Interviewer: The target is 5-carboxymethyl-2-hydroxymuconate isomerase from Emcibacteraceae, possibly just one domain of it.

Its sequence is: MPHLVIEYAKDLEPQLTPGQLIEKAFGGAVQSGLFTTDDIKIRVRAYEDYQIGTGENRFINITAHILSGRTVAQKSSLTDAILMQLKSLKLGAIELTVQVYNIERETYAKARF

The starting design, a 68-residue minibinder, is: GNLAEYARLFPTVEELERMSDEEFARARREFRRRLDKASFDEQYLLLEVFVGNVIKALARVEERKRRQ

The predicted pose of the binder on its target:
Amino acid sequence: MPHLVIEYAKDLEPQLTPGQLIEKAFGGAVQSGLFTTDDIKIRVRAYEDYQIGTGENRFINITAHILSGRTVAQKSSLTDAILMQLKSLKLGAIELTVQVYNIERETYAKARF
Amino acid sequence: GNLAEYARLFPTVEELERMSDEEFARARREFRRRLDKASFDEQYLLLEVFVGNVIKALARVEERKRRQ
Repeated sequence: MPHLVIEYAKDLEPQLTPGQLIEKAFGGAVQSGLFTTDDIKIRVRAYEDYQIGTGENRFINITAHILSGRTVAQKSSLTDAILMQLKSLKLGAIELTVQVYNIERETYAKARF
Repeated sequence: GNLAEYARLFPTVEELERMSDEEFARARREFRRRLDKASFDEQYLLLEVFVGNVIKALARVEERKRRQ
């Protein structure tokens, strides 16, 4: 089901916490209506070393890996909903990006013990 | 701007329900163009109107499929 990977510029931390990013990503995924909420999996990593364009912008990037078979409308509603949640943090000048990759259904493996 | 003003700029839920994939792609490109030009505060309102309408339209289509 969906795996959300959050990557962000570490120097944003005076303005936010990783927990807030997790909350916003989760909220966007729930709002999309595509998933059972118990299946949403999120992890976050900060980067001390990064460059955006000429090197002046900070960033947050979220990659959603979701099972294949969804339409452009479904996938774009997911990315747009997550973007809306990130905008609500009101971080000022920042590079915000959200993207979706398909997981091939026939090769996906999952287990709970 | 306000929500009523922005609601008139974008397709209604009913219009979105009936769109082909090609029509939707054009509507979303227009939404993206406006979003890219909007002020920080306006971007949230644009997202709320357009994305909210799309999510509602998708839910209505899915509901009809279950009833068939």

Where does the binder sit?

Designer: Its third and fourth helices lie against a helical stretch of the target from Val72 to Ser88, with Gln31, Ser32 and the loop residue Lys90 nearby. Every structure and binding outcome here is a computer prediction, not a measurement. Each variant is compared with the parent, meaning the best design so far.

Interviewer: Is R32E likely to hurt the interaction with the target?

Designer: Yes, it likely hurts, so the parent stays. The binder's Arg32, in helix 3, has no steady target contact, yet with glutamate the binder has no reliable placement. The contacts don't explain this, though reversing a charge on the helix facing the target's Asp80 may be unfavorable.

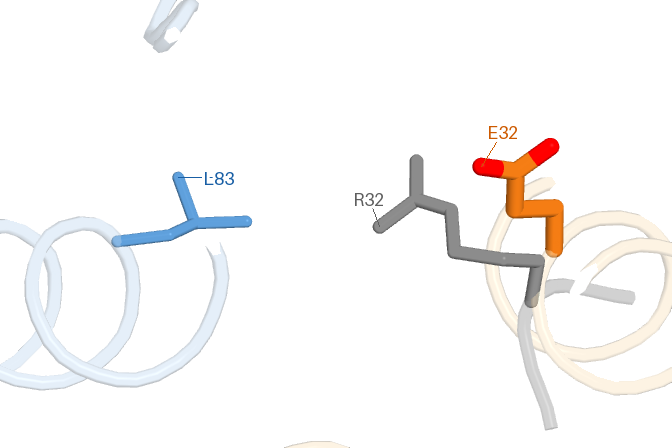
R32E near the target's Leu83, with the old side chain in gray, the new one in orange and target residues in blue. Each close-up shows one of several predicted models, with close polar atoms joined by dashes; the text follows the consensus of the predictions, so the two can differ.

Interviewer: Would V51Q disrupt binding?

Designer: Yes, binding is predicted to suffer, and the mutation is dropped. The binder's Val51, in helix 4, rests against the target's Asp80 and Ala81, while the glutamine variant finds no convincing pose. A longer, polar side chain probably fits poorly in that close packing.

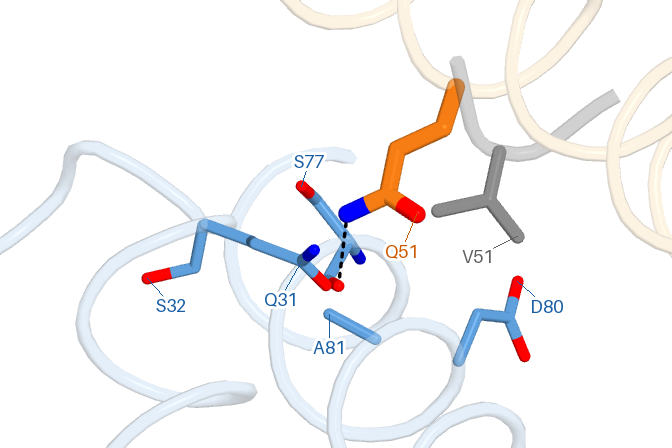
V51Q with the target's Gln31, Ser32, Ser77, Asp80 and Ala81.

Interviewer: What does G52P do to affinity?

Designer: It raises predicted affinity, giving a new parent. Gly52 in helix 4 has no steady contact, and proline only grazes the target's Gln31. However, the binder's Val51 now also packs against Met84, and its Ile55 against Ser32. Proline often bends a helix, so it may seat these neighbors better.

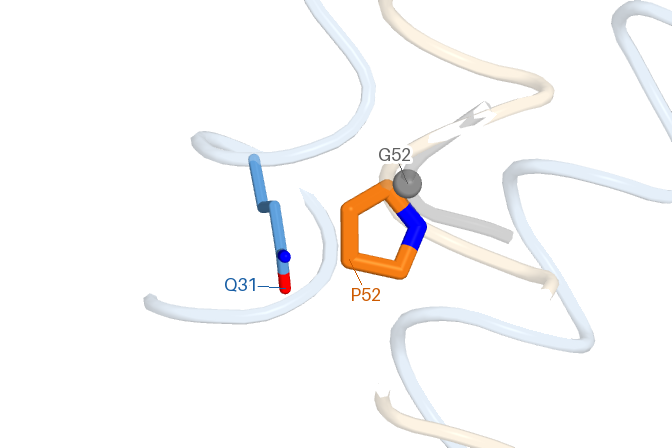
G52P beside the target's Gln31.

Interviewer: Would you expect Q43Y to bind less well than the parent?

Designer: Yes, much weaker binding is expected, so glutamine stays. Gln43 in helix 4 both hydrogen-bonds to the target's Lys87 and packs against it. With tyrosine, the pose becomes uncertain. A bulky ring presumably cannot reproduce the flexible amide's fit.

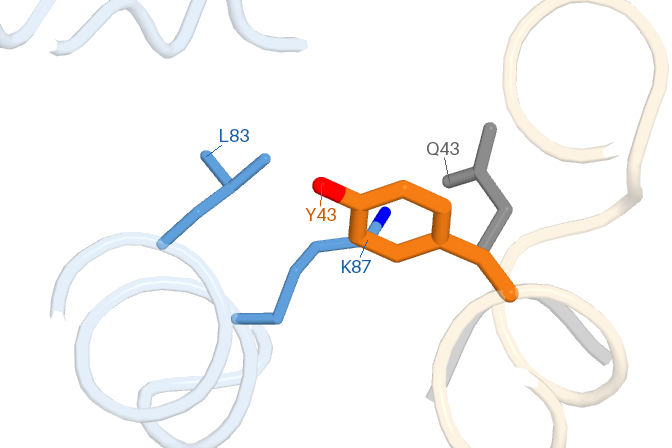
Q43Y with the target's Leu83 and Lys87.

Interviewer: Which way does binding move with F40H, V51N and L58K together?

Designer: Sharply downward in the prediction, and none is kept. In the parent's helix 4, Phe40 lies against the target's Lys87 and Lys90, Val51 against Asp80, Ala81 and Met84, and Leu58 against Ala73 and Gln74. The variant has no dependable pose. Making all three polar probably removes too much hydrophobic packing, but no single mutation can be blamed.

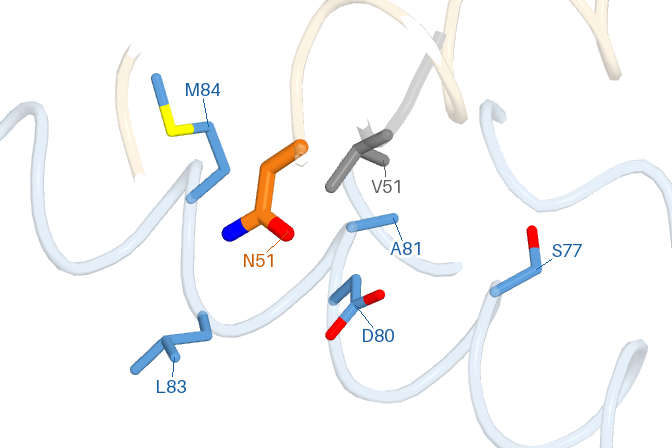
V51N with the target's Ser77, Asp80, Ala81, Leu83 and Met84.

Interviewer: Is E48L likely to harm the interaction?

Designer: No, it should help, and it joins the parent. Glu48 in helix 4 only brushes the target's Met84, whereas leucine packs against it. A nonpolar side chain is plausibly a better partner for methionine than a carboxylate is. The binder's Phe40 also shifts from Lys90 to Ala93.

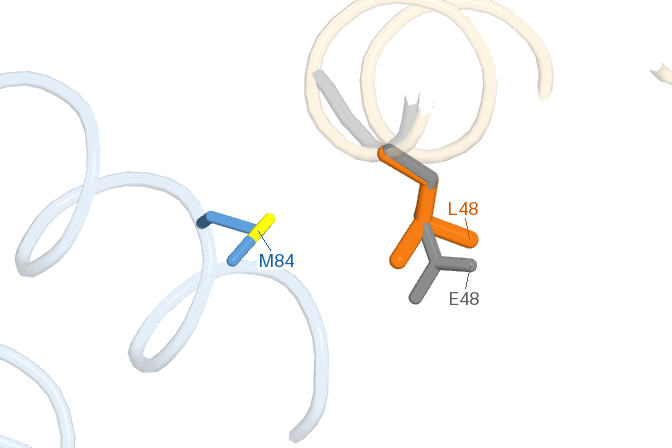
E48L beside the target's Met84.

Interviewer: Would F40S disrupt binding?

Designer: No, it enhances predicted binding and is carried forward. The binder's Phe40 leans on the target's Ala93, while serine hydrogen-bonds to Lys87 instead. At this edge of the site, a small polar group seems more useful than a large ring.

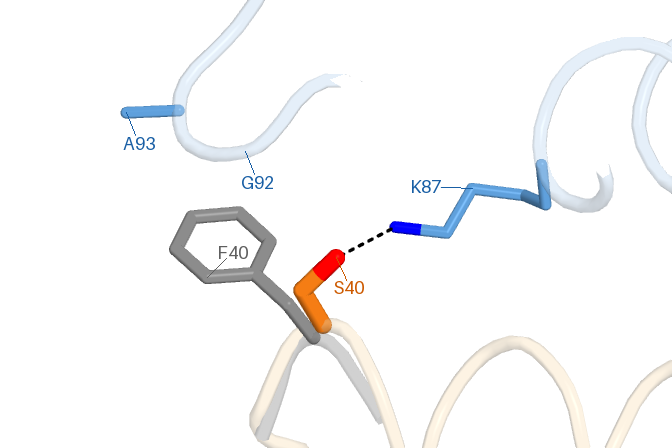
F40S with the target's Lys87, Gly92 and Ala93.

Interviewer: What does F31M do to affinity?

Designer: It greatly reduces predicted affinity, so the parent is unchanged. Phe31 in helix 3 makes only glancing contact with the target's Asp80, yet the methionine variant has no settled pose. So faint a contact doesn't account for the loss.

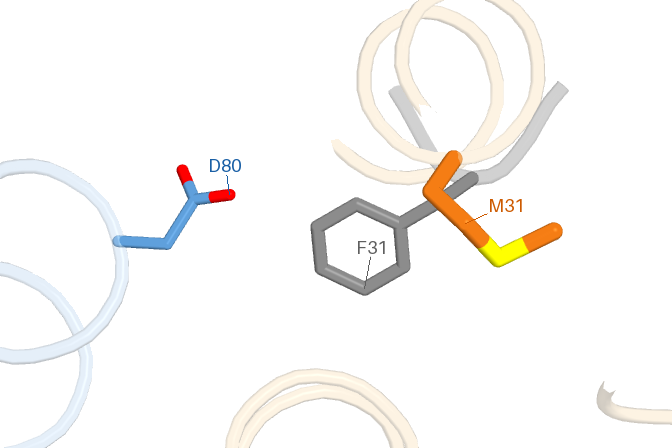
F31M, overlaid on the parent's pose, near the target's Asp80.

Interviewer: Would you expect V61A to bind less well?

Designer: No, comparable binding is expected, and the parent stands. Neither valine nor alanine at this helix 4 position touches the target consistently, so trimming the side chain apparently costs nothing.

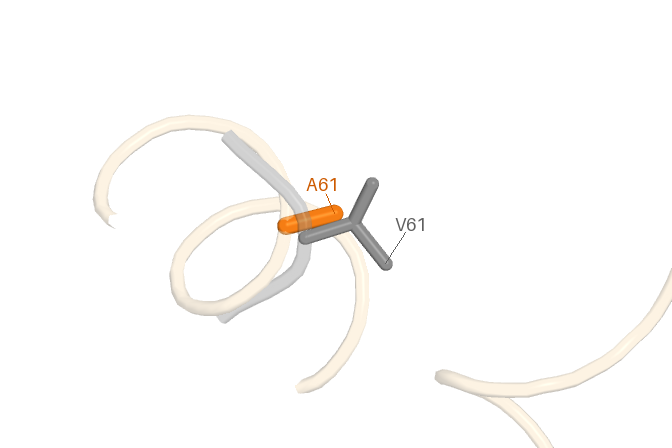
V61A, with no target residue close enough to show.

Interviewer: Which way does binding move with D41E?

Designer: Predicted binding stays about flat, so aspartate remains. Asp41 in helix 4 just reaches the target's Lys90, and glutamate makes no lasting contact. The charge is preserved, and the lost contact is marginal.

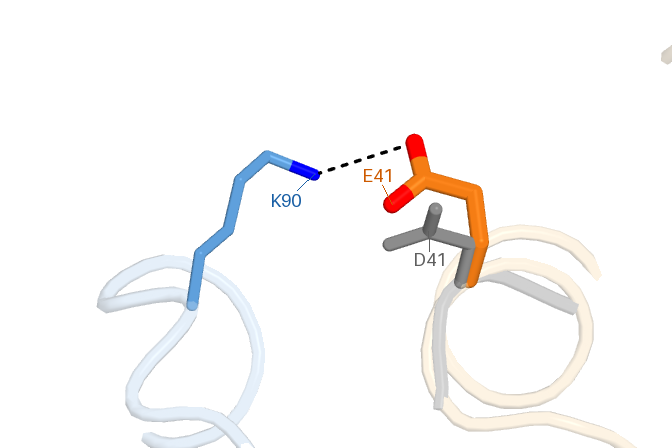
D41E near the target's Lys90.

Interviewer: Is D21E likely to hurt the interaction?

Designer: No, it probably stays much the same, and the mutation isn't adopted. This swaps one acid for another in helix 3, and neither engages the target.

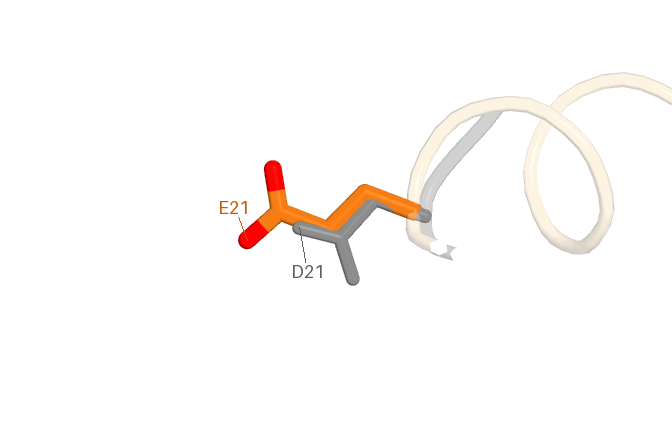
D21E, with no target residue within drawing distance.

Interviewer: Would R28Q disrupt binding?

Designer: Yes, modelled binding weakens, so arginine stays. Arg28 in helix 3 packs against the target's Ser76 and forms a salt bridge with Asp80. Glutamine, shorter and neutral, rests on Ala73 instead. The binder's Arg32 takes over the bridge, its Leu47 reaches Asp80, and its Ser40 gains a backbone hydrogen bond with Lys87, but these apparently don't compensate.

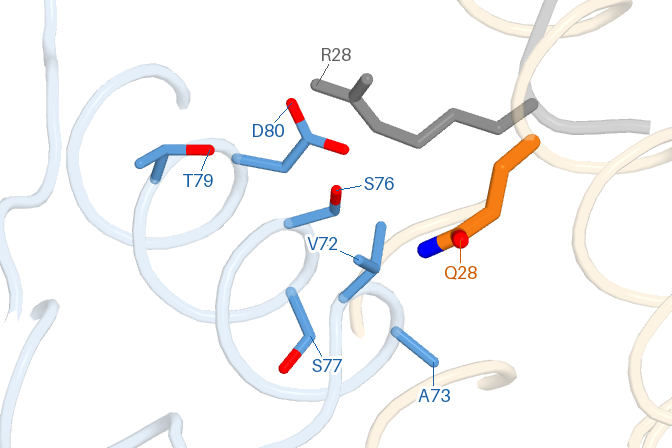
R28Q with the target's Val72, Ala73, Ser76 and Asp80.

Interviewer: What does E62N do to affinity?

Designer: It leaves predicted affinity about where it is, and the parent stays. Glu62 in helix 4 skims the target's Gln74, while asparagine has no steady contact. That touch seems to contribute little.

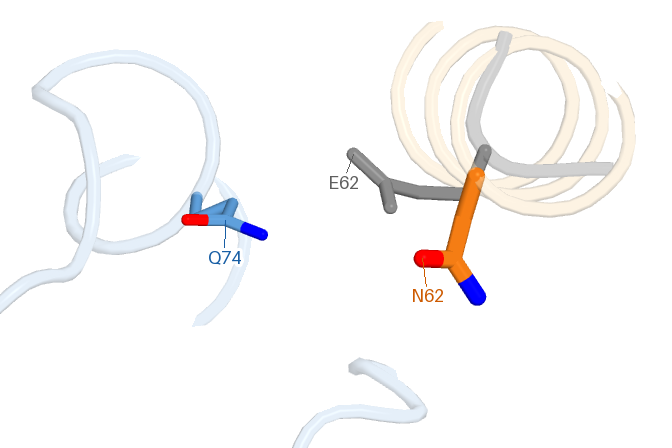
E62N near the target's Gln74.

Interviewer: Would you expect I55F to bind less well?

Designer: Yes, far weaker binding is expected, so isoleucine stays. Both side chains pack from helix 4 against the target's Gln31 and Ser32, but with phenylalanine the binder's distant Gln43 stops packing against Lys87. The larger ring may push the helix out of its best position, though the contacts explain the size of the loss only partly.

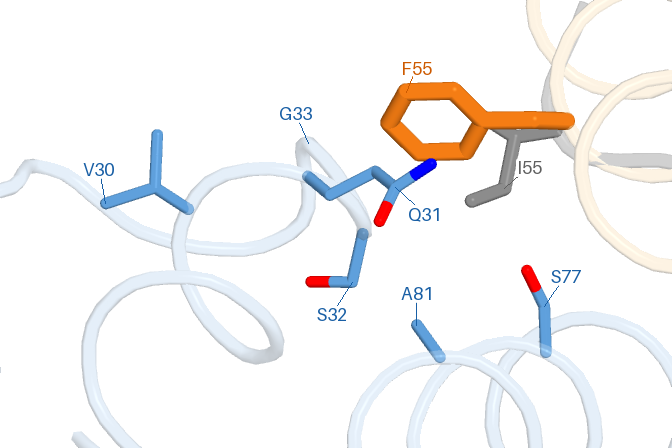
I55F with the target's Gln31, Ser32, Ser77 and Ala81.

Interviewer: Which way does binding move with D41S, F50Y and E62R together?

Designer: It hardly moves in the prediction, and none is retained. All three are in helix 4. Ser41 loses aspartate's faint contact with the target's Lys90, and Tyr50 grazes Asp80 just as phenylalanine does. Arg62 brushes Ser32, Gly33 and Leu34 as well as glutamate's partner, Gln74. These contacts are all light, which may be why so little changes.

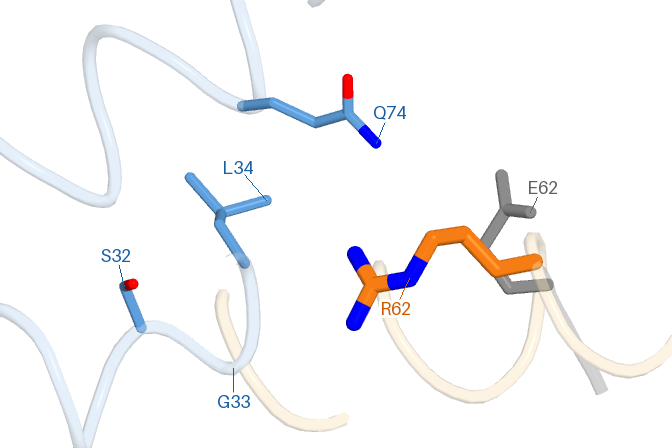
E62R with the target's Ser32, Gly33, Leu34 and Gln74.

Interviewer: Are A25I, E30A and F31M together likely to hurt the interaction?

Designer: No, they should help, and this variant becomes the parent. In helix 3, Ile25 packs against the target's Val72, where alanine has no steady contact. Position 30 stays clear of the target, and Met31 grazes Asp80 as phenylalanine does. Elsewhere, the binder's Leu47 loses its packing against Lys87. The new hydrophobic contact is a plausible contributor, but it isn't isolated. Since F31M alone is predicted to be very damaging, its effect appears to depend on the accompanying mutations.

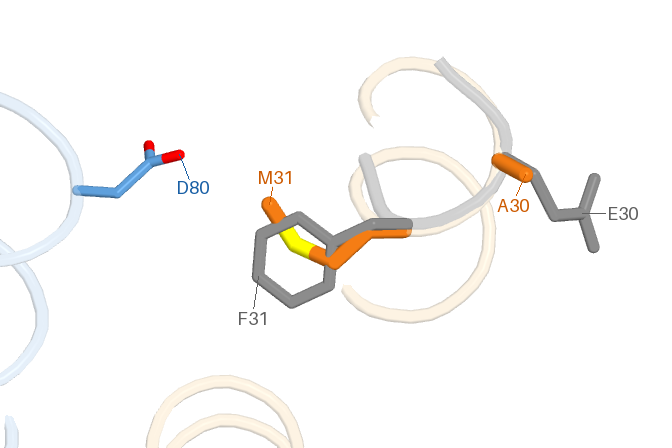
F31M and E30A near the target's Asp80.

Interviewer: Which design comes out best overall?

Designer: That last variant, which carries A25I, E30A, F31M, F40S, E48L and G52P. It is predicted to bind far better than the starting design, with a confidently modelled interface.

Its sequence is: GNLAEYARLFPTVEELERMSDEEFIRARRAMRRRLDKASSDEQYLLLLVFVPNVIKALARVEERKRRQ

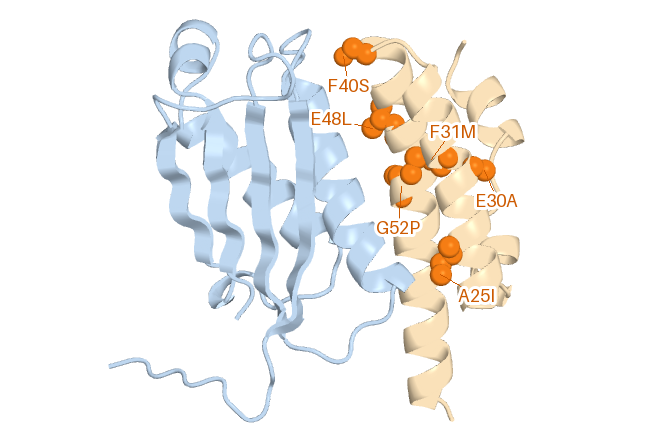
The final complex, with the target in pale blue, the binder in pale orange and side chains that differ from the start as orange spheres.

Interviewer: So what does this target want from a binder?

Designer: The predictions favor a hydrophobic stripe along binder helix 4. Tyr44, Leu47, Leu48 and Val51 gather around the target's Met84, Ile55 meets Gln31 and Ser32, and Leu58 covers Ala73 and Gln74. Proline at 52 appears to help seat that stripe. On helix 3, Phe24 and Ile25 cover the target's Ala73 and Val72.

The favored polar contacts are specific: the binder's Arg28 pairs with Asp80, and its Ser40 and Gln43 hydrogen-bond to Lys87. Its Asp41 also forms a salt bridge with Lys90 in the final model, although replacing it in an earlier parent makes little difference. The mutations tried at binder positions 21, 61 and 62 are likewise tolerated.

The predictions argue against polar side chains at binder position 51, aromatic bulk at 43 or 55, glutamate at 32, losing the arginine at 28, and making F31M on its own.